# Shaping a minibinder for an RNA 2',3'-cyclic phosphodiesterase

The target is an RNA 2',3'-cyclic phosphodiesterase from unclassified Betaproteobacteria: MDHGRVVRLFFALWPPAKTAHALARWTHEVAHGTGGTPTANDSIHLTLAFLGEADAAKAYNAAQRVQGARHTLPIDHAEYWKHNKIVWVGPQTMPAPLAALVNQLHGSLREHGFVLEDRAFAAHITLLRKAKPPKSLLPLPRVEWPVNEMLLMRSRTSPKGSTYEPLERFPLQA

The starting binder has 77 residues: MSRILTREERERLMDEFEDRMVAIFDRAEAKYPGDYLLMARLSQRFLRFDRDLARARTSEEFDRLFRKLEALERRFQ

This is the structural model for those sequences.
């Protein structure tokens, strides 16, 4: 039996407002041709690890051991997935600092007893849901995402959509 | 024992697999409306399935992939 509100935890990167705005403007233009529901500006993010229903204190402790580096994440690839009817974006090439951060995070989570279902990490940001197939996607402009911290997030879901609350922030090293 | 599938056999299995992925997505969205975290997880799983389907050649590889799909289907019955 499904309860009316589901509360889940995840680790993520959240873009600064300038980055979110640039991605949202591009998404709005894409949606003219495809329709669909754009991700709200304040909900654009890159998930690093899905925890599901989990102990927040345990997740916090695992993440304190993670030492990642500040870096810039280029968003320069866009794709439509027909199976899910989504438009997503991400880096054409995985930046080494991002890969290192994710490897450390996943390793520490497993050491602290978390079961992570997805073993391979793919950096994708969902920008548009329920989209019709485009004949071609509008070229994605150069968008830079300065990455300075990782967040532990709580997700709350209702029929109107998901809302996200930061529980903890983990600054990355210079 | 594993055997190499013909192109026609592979195409039929890939089409069936893809139709069932769409059905999972539709059921998940209907059962959990607005759960964008769940839908993001499904999208990542589907990306891996697409990659694995493109590489699979043998009956055993497809059997293994369908077993994973069936496990996912059970989560959204």
């Amino acid at each position: 039996m499904d309860h009316g509100r589901v509360v889940r935890l995840f680790f993520a990167l959240w873009p600064p407002a300038k980055t979110a705005h640039a991605l949202a403007r591009w998404t709005h233009e894409v949606a003219h041709g495809t329709g669909g529901t754009p991700t709200a500006n304040d909900s654009i993010h890159l998930t690093l690890a899905f925890l599901g229903e989990a102990d927040a204190a345990k997740a916090y402790n695992a993440a304190q051991r993670v030492q990642g580096a500040r870096h810039t994440l280029p968003i320069d690839h866009a794709e439509y997935w027909k199976h899910n009817k989504i438009v997503w974006v991400g880096p054409q090439t995985m930046p080494a600092p991002l890969a290192a951060l994710v490897n450390q995070l996943h390793g520490s989570l497993r050491e602290h007893g978390f079961v992570l279902e997805d073993r391979a990490f793919a950096a994708h940001i969902t920008l548009l849901r329920k989209a019709k197939p485009p004949k071609s996607l509008l070229p994605l402009p150069r968008v830079e995402w300065p990455v300075n911290e990782m967040l532990l997030m709580r997700s709350r879901t209702s029929p109107k959509g998901s809302t996200y609350e930061p529980l903890e922030r983990f600054p990355l090293q210079a | 024992m594993s055997r190499i599938l013909t192109r026609e056999e592979r195409e039929r299995l890939m089409d069936e697999f893809e139709d069932r992925m769409v059905a999972i997505f539709d059921r998940a969205e209907a059962k959990y409306p607005g759960d964008y975290l769940l839908m993001a997880r499904l999208s990542q799983r589907f990306l891996r399935f697409d990659r694995d389907l493109a590489r699979a050649r043998t009956s055993e590889e497809f059997d293994r992939l369908f077993r994973k799909l069936e496990a996912l289907e059970r989560r959204f019955q």

The site combines strands carrying target R8, F10, F50 and W81 with loops around target H83 and E117. The binder's second helix lies across the strands, while its first meets the H83 loop. All structures and binding effects here are computed predictions, not laboratory measurements.

Each round mutates the incumbent, the best binder so far.

## The loops and the surface around target F50

Round 1: What does V22Y/R48L do?

Result: It is expected to hurt. Originally, binder V22 in helix 1 touches target H83, and binder R48 in helix 2 touches target A120. The variant cannot be placed reliably, so contacts offer no explanation.

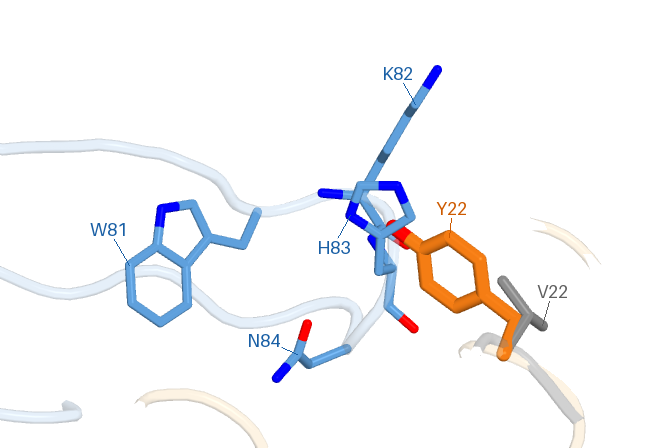
V22Y overlaid on the earlier pose near target H83 and N84, with the old side chain gray, the new one orange and target residues blue. The close-ups each come from a single predicted structure, whose polar contacts are dashed; the text follows the consensus of the predictions, so the two can differ.

Round 2: How does P33G/L37A fare?

Result: It comes out behind in the prediction. Binder P33, in a loop, rests on target P159, while binder L37 nestles against target R8, F10 and F50. Trimming both plausibly sacrifices packing, though the variant's pose is uncertain.

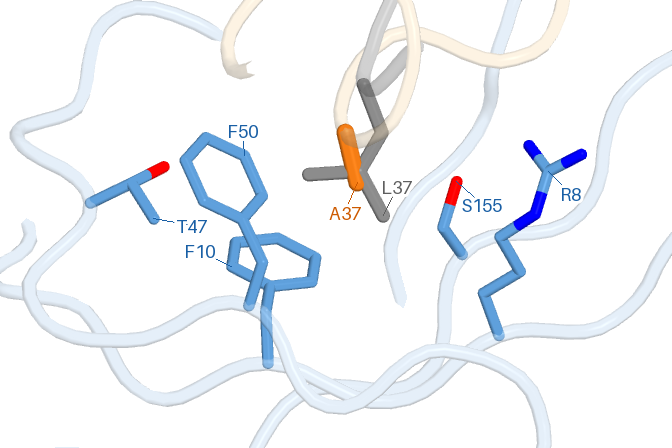
L37A overlaid on the earlier pose, beside target R8, F10 and F50.

Round 3: What about reversing a helix 2 charge with R41E?

Result: It brings a large predicted gain and becomes the incumbent. Both side chains lie against target F50, but glutamate gives up the salt bridge to target E117. Elsewhere, binder S43 gains packing with target H124 and binder R45 with target E117, while binder D26 loses its bridge to target K85. The helix may settle better, but these contacts do not readily explain so large an effect.

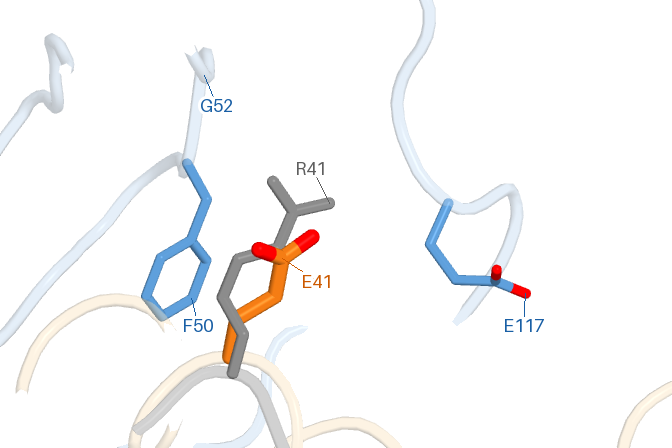
R41E beside target F50, G52 and E117.

Round 4: What happens with E18G in helix 1?

Result: It is predicted to impair binding severely. Binder E18 leans on target H83, which glycine hardly reaches. Binder M21 also leaves H83, and binder S43 and R48 lose packing. Glycine may additionally loosen the helix.

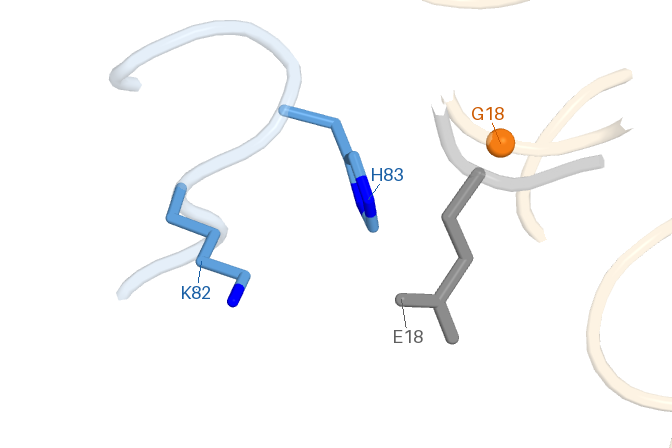
E18G beside target K82 and H83.

## Helix 2 across the strands

Round 5: How does Y36N affect the start of helix 2?

Result: It is a predicted loss. Asparagine keeps the contact with target R129 and the backbone hydrogen bond to target S162, but loses tyrosine's packing against target G161 and S162. The ring's breadth appears useful.

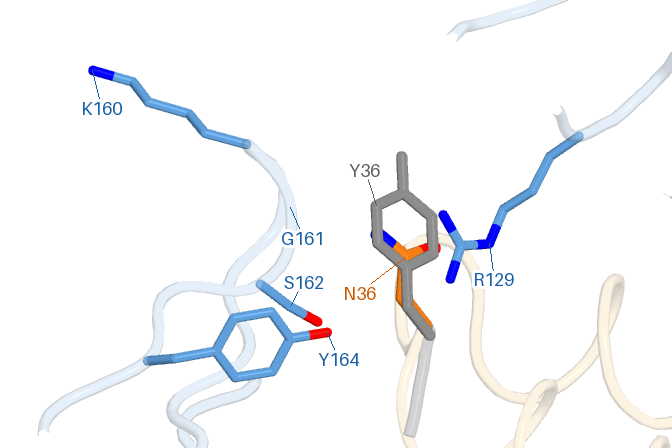
Y36N beside target R129, G161 and S162.

Round 6: And L37Y, next door?

Result: It is predicted to be tolerated, leaving the incumbent unchanged. Tyrosine retains leucine's contacts with target R8, F10, F50 and S155, and adds hydrogen bonds to the backbone of target L9, L51 and G52. The cost of taking its hydroxyl out of water may offset them.

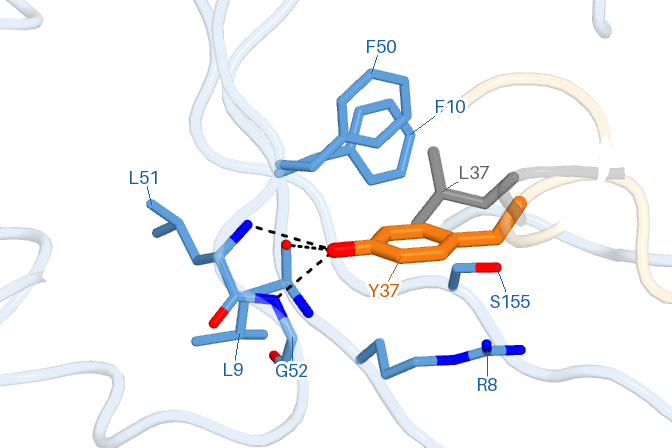
L37Y among target L9, F10, F50, L51 and G52.

Round 7: What does tyrosine do further along, as Q44Y?

Result: It is expected to hurt. Like glutamine, it touches target F50, and it adds packing with target H124 and hydrogen bonds to the backbone of target T47 and H124. However, binder S43 loses its H124 contact, so the ring may crowd its neighbor.

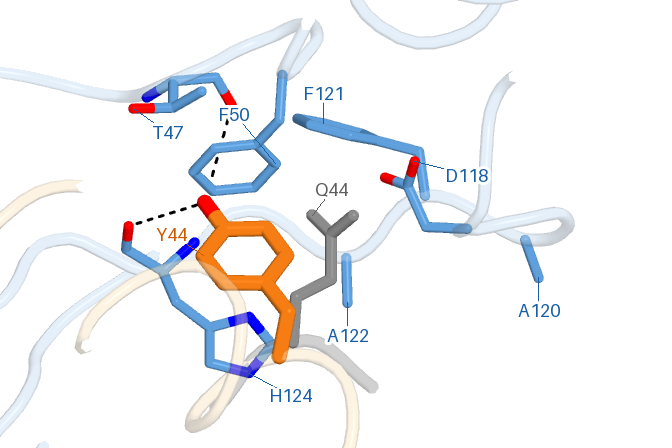
Q44Y beside target T47, F50 and H124.

Round 8: How does L37Y/S43E/Q44S compare?

Result: It comes out ahead in the prediction, and all three mutations carry forward. Binder Y37 repeats its bonds to the target backbone, and the small S44 still touches target F50. Binder S43 had a hydrogen bond to target N84 and packing with H124; E43 lies against target I86, H124 and T126, hydrogen-bonds to the latter two, and forms a salt bridge with target R129.

An acid suits that polar, positively charged patch. Since L37Y alone is neutral, S43E is a tempting explanation, but no variant isolates it.

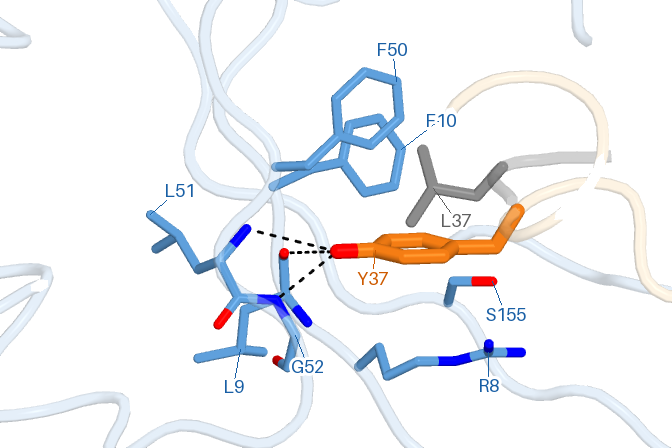
L37Y beside target R8, F10, F50 and S155.

Round 9: What follows from D35S/Y37D/R51Y?

Result: It is predicted to be very damaging. Binder position 35 trades its salt bridge with target R8 for a hydrogen bond to target S162. Binder D37 picks up R8 and bonds to target S155 and Y164, but abandons target F50 and tyrosine's backbone partners. Binder position 51 goes from marginal contact to nothing lasting. The new polar links may be poor compensation for lost hydrophobic packing.

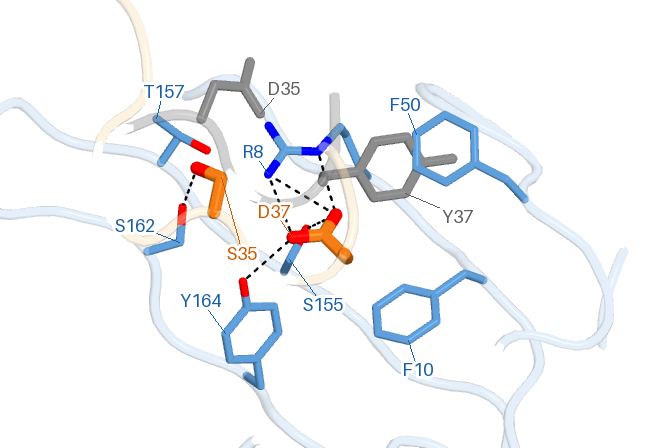
Y37D and D35S near target R8, F50, S162 and Y164.

## Helix 2 and the target's R119 loop

Round 10: Where does E41Y/R45L/R48D land?

Result: It falls behind in the prediction. Binder Y41 keeps target F50 and adds a hydrogen bond to target E117, while binder L45 touches E117 without arginine's salt bridge. Binder D48 pairs with target R119 but loses target E117 and the backbone bond to A120. Binder E43 also lets go of target H124. No single mutation can be blamed.

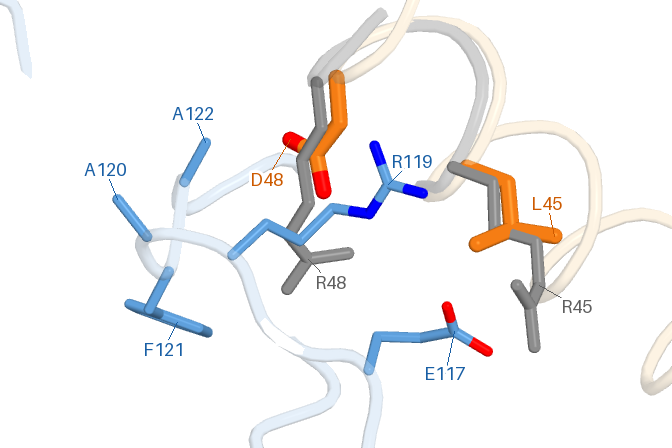
R48D and R45L beside target E117, R119 and A120.

Round 11: What is the effect of Y37R/A40N/F49I?

Result: It gives a large predicted loss, with no dependable pose. In the incumbent, binder Y37 and A40 cover target F50, and binder F49 meets target R119. Arginine near target R8 could be repelled, and asparagine may fit poorly against F50, but both ideas are conjecture.

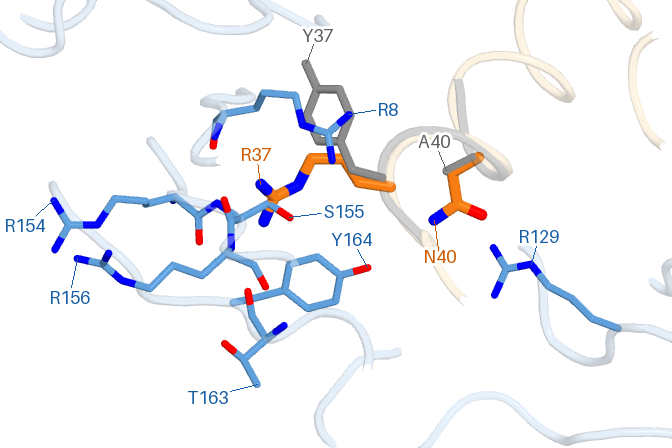
Y37R and A40N overlaid on the earlier pose, near target R8, R129, S155 and Y164.

## The flanks at target W81 and R119

Round 12: How does F46M/K68D turn out?

Result: It is predicted to improve binding, and the pair joins the incumbent. Flexible methionine replaces phenylalanine against target W81. In helix 3, binder position 68 switches its salt bridge from target D118 to R119. Binder F25 also gains contact with target W81, and binder E43 bonds to target N84. Either repacking or the new charge pair could be responsible.

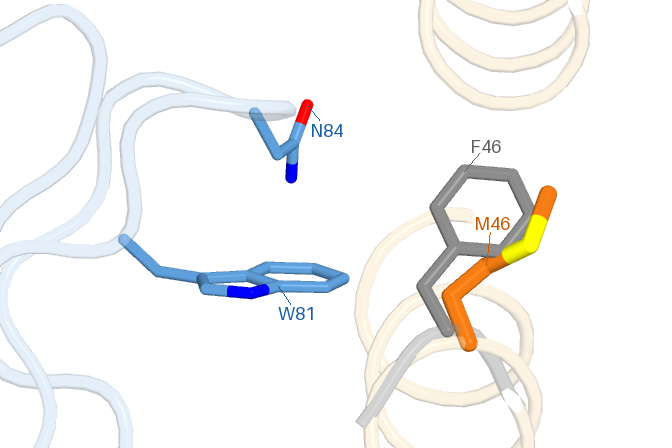
F46M beside target W81 and N84.

Round 13: Does V22A matter?

Result: It is predicted to be neutral, and the incumbent keeps valine. Alanine only grazes target H83, suggesting that valine's fuller contact contributes little.

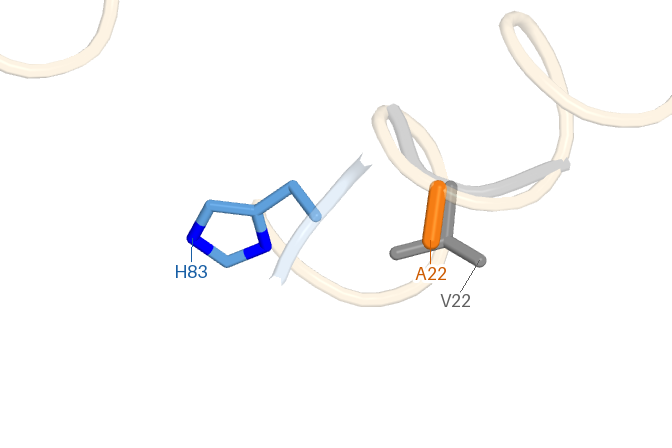
V22A beside target H83.

Round 14: What does L47F/R48S bring?

Result: It is expected to hurt. Binder F47 keeps leucine's partners, target W81, W88 and H124. Binder R48 stretches across target E117, R119, A120 and F121, whereas serine retains only R119 packing and shifts the backbone bond from R119 to A120. Reduced loop coverage may contribute.

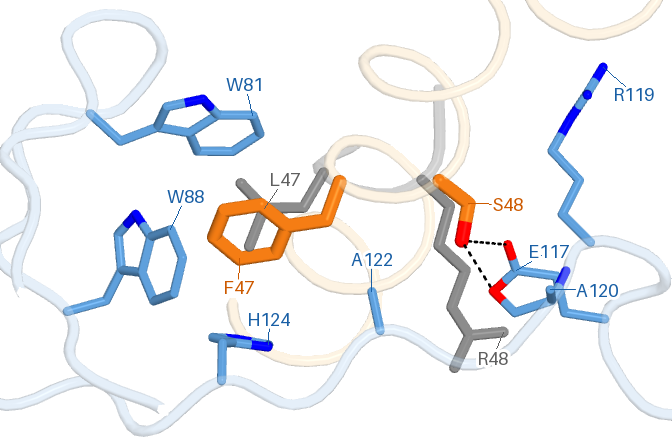
R48S and L47F near target W81, W88, R119 and A120.

Round 15: What about L47F alone?

Result: It is predicted to impair binding. Here phenylalanine keeps target W88 and reaches A122, but leaves W81 and H124, and binder E43 loses target H124 too. Both F47 variants trail, suggesting that leucine's shape better fits this aromatic patch.

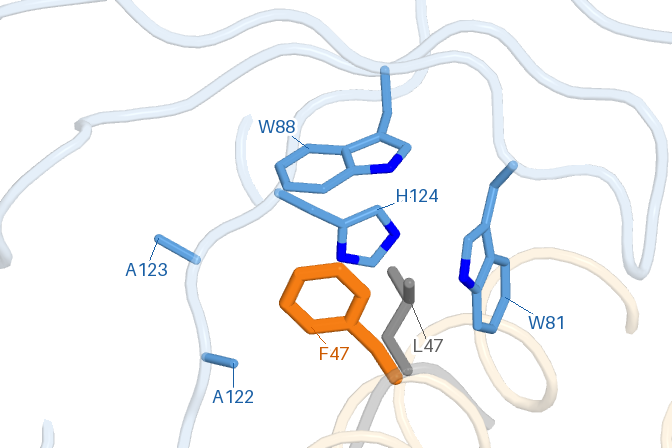
L47F among target W81, W88, A122 and H124.

Round 16: How does E18M/R45S/R48D perform?

Result: It is a predicted loss. Binder M18 keeps target H83 and adds W81, but binder M21 and F25 lose those respective contacts. Binder S45 drops the salt bridge to target E117, and binder D48 touches only target R119. The shorter side chains may leave that loop poorly held, though the effects cannot be separated.

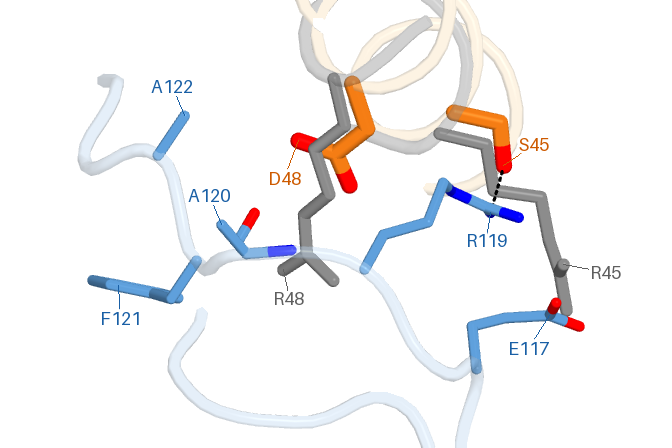
R48D and R45S beside target E117, R119 and F121.

## The whole interface

The best design comes from round 12 and carries L37Y/R41E/S43E/Q44S/F46M/K68D. It comes out far ahead of the start in the prediction, with a confidently modelled interface.

Its sequence is: MSRILTREERERLMDEFEDRMVAIFDRAEAKYPGDYYLMAELESRMLRFDRDLARARTSEEFDRLFRDLEALERRFQ

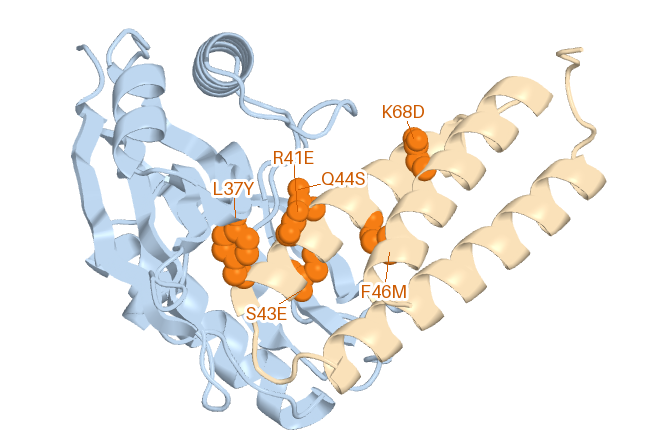
The final complex, with the target pale blue, the binder pale orange and side chains that differ from the start as orange spheres.

Along binder helix 2, the predictions favor tyrosine at 36, leucine or tyrosine at 37 against target F10 and F50, and leucine at 47 against target W81 and W88. Glutamate over arginine at 41 is the clearest single gain. Binder E43, facing target H124, T126 and R129, is favored together with Y37 and a small S44, as is M46 together with D68.

At the edges, the predictions favor keeping binder E18 against target H83, and binder R45 and R48 along the target's R119 loop, although those arginines change only in combinations. They argue against glycine at binder position 18, asparagine at 36, tyrosine at 44, phenylalanine at 47 and, less directly, small or charged residues at 37. Extra hydrogen bonds alone do not guarantee a predicted gain.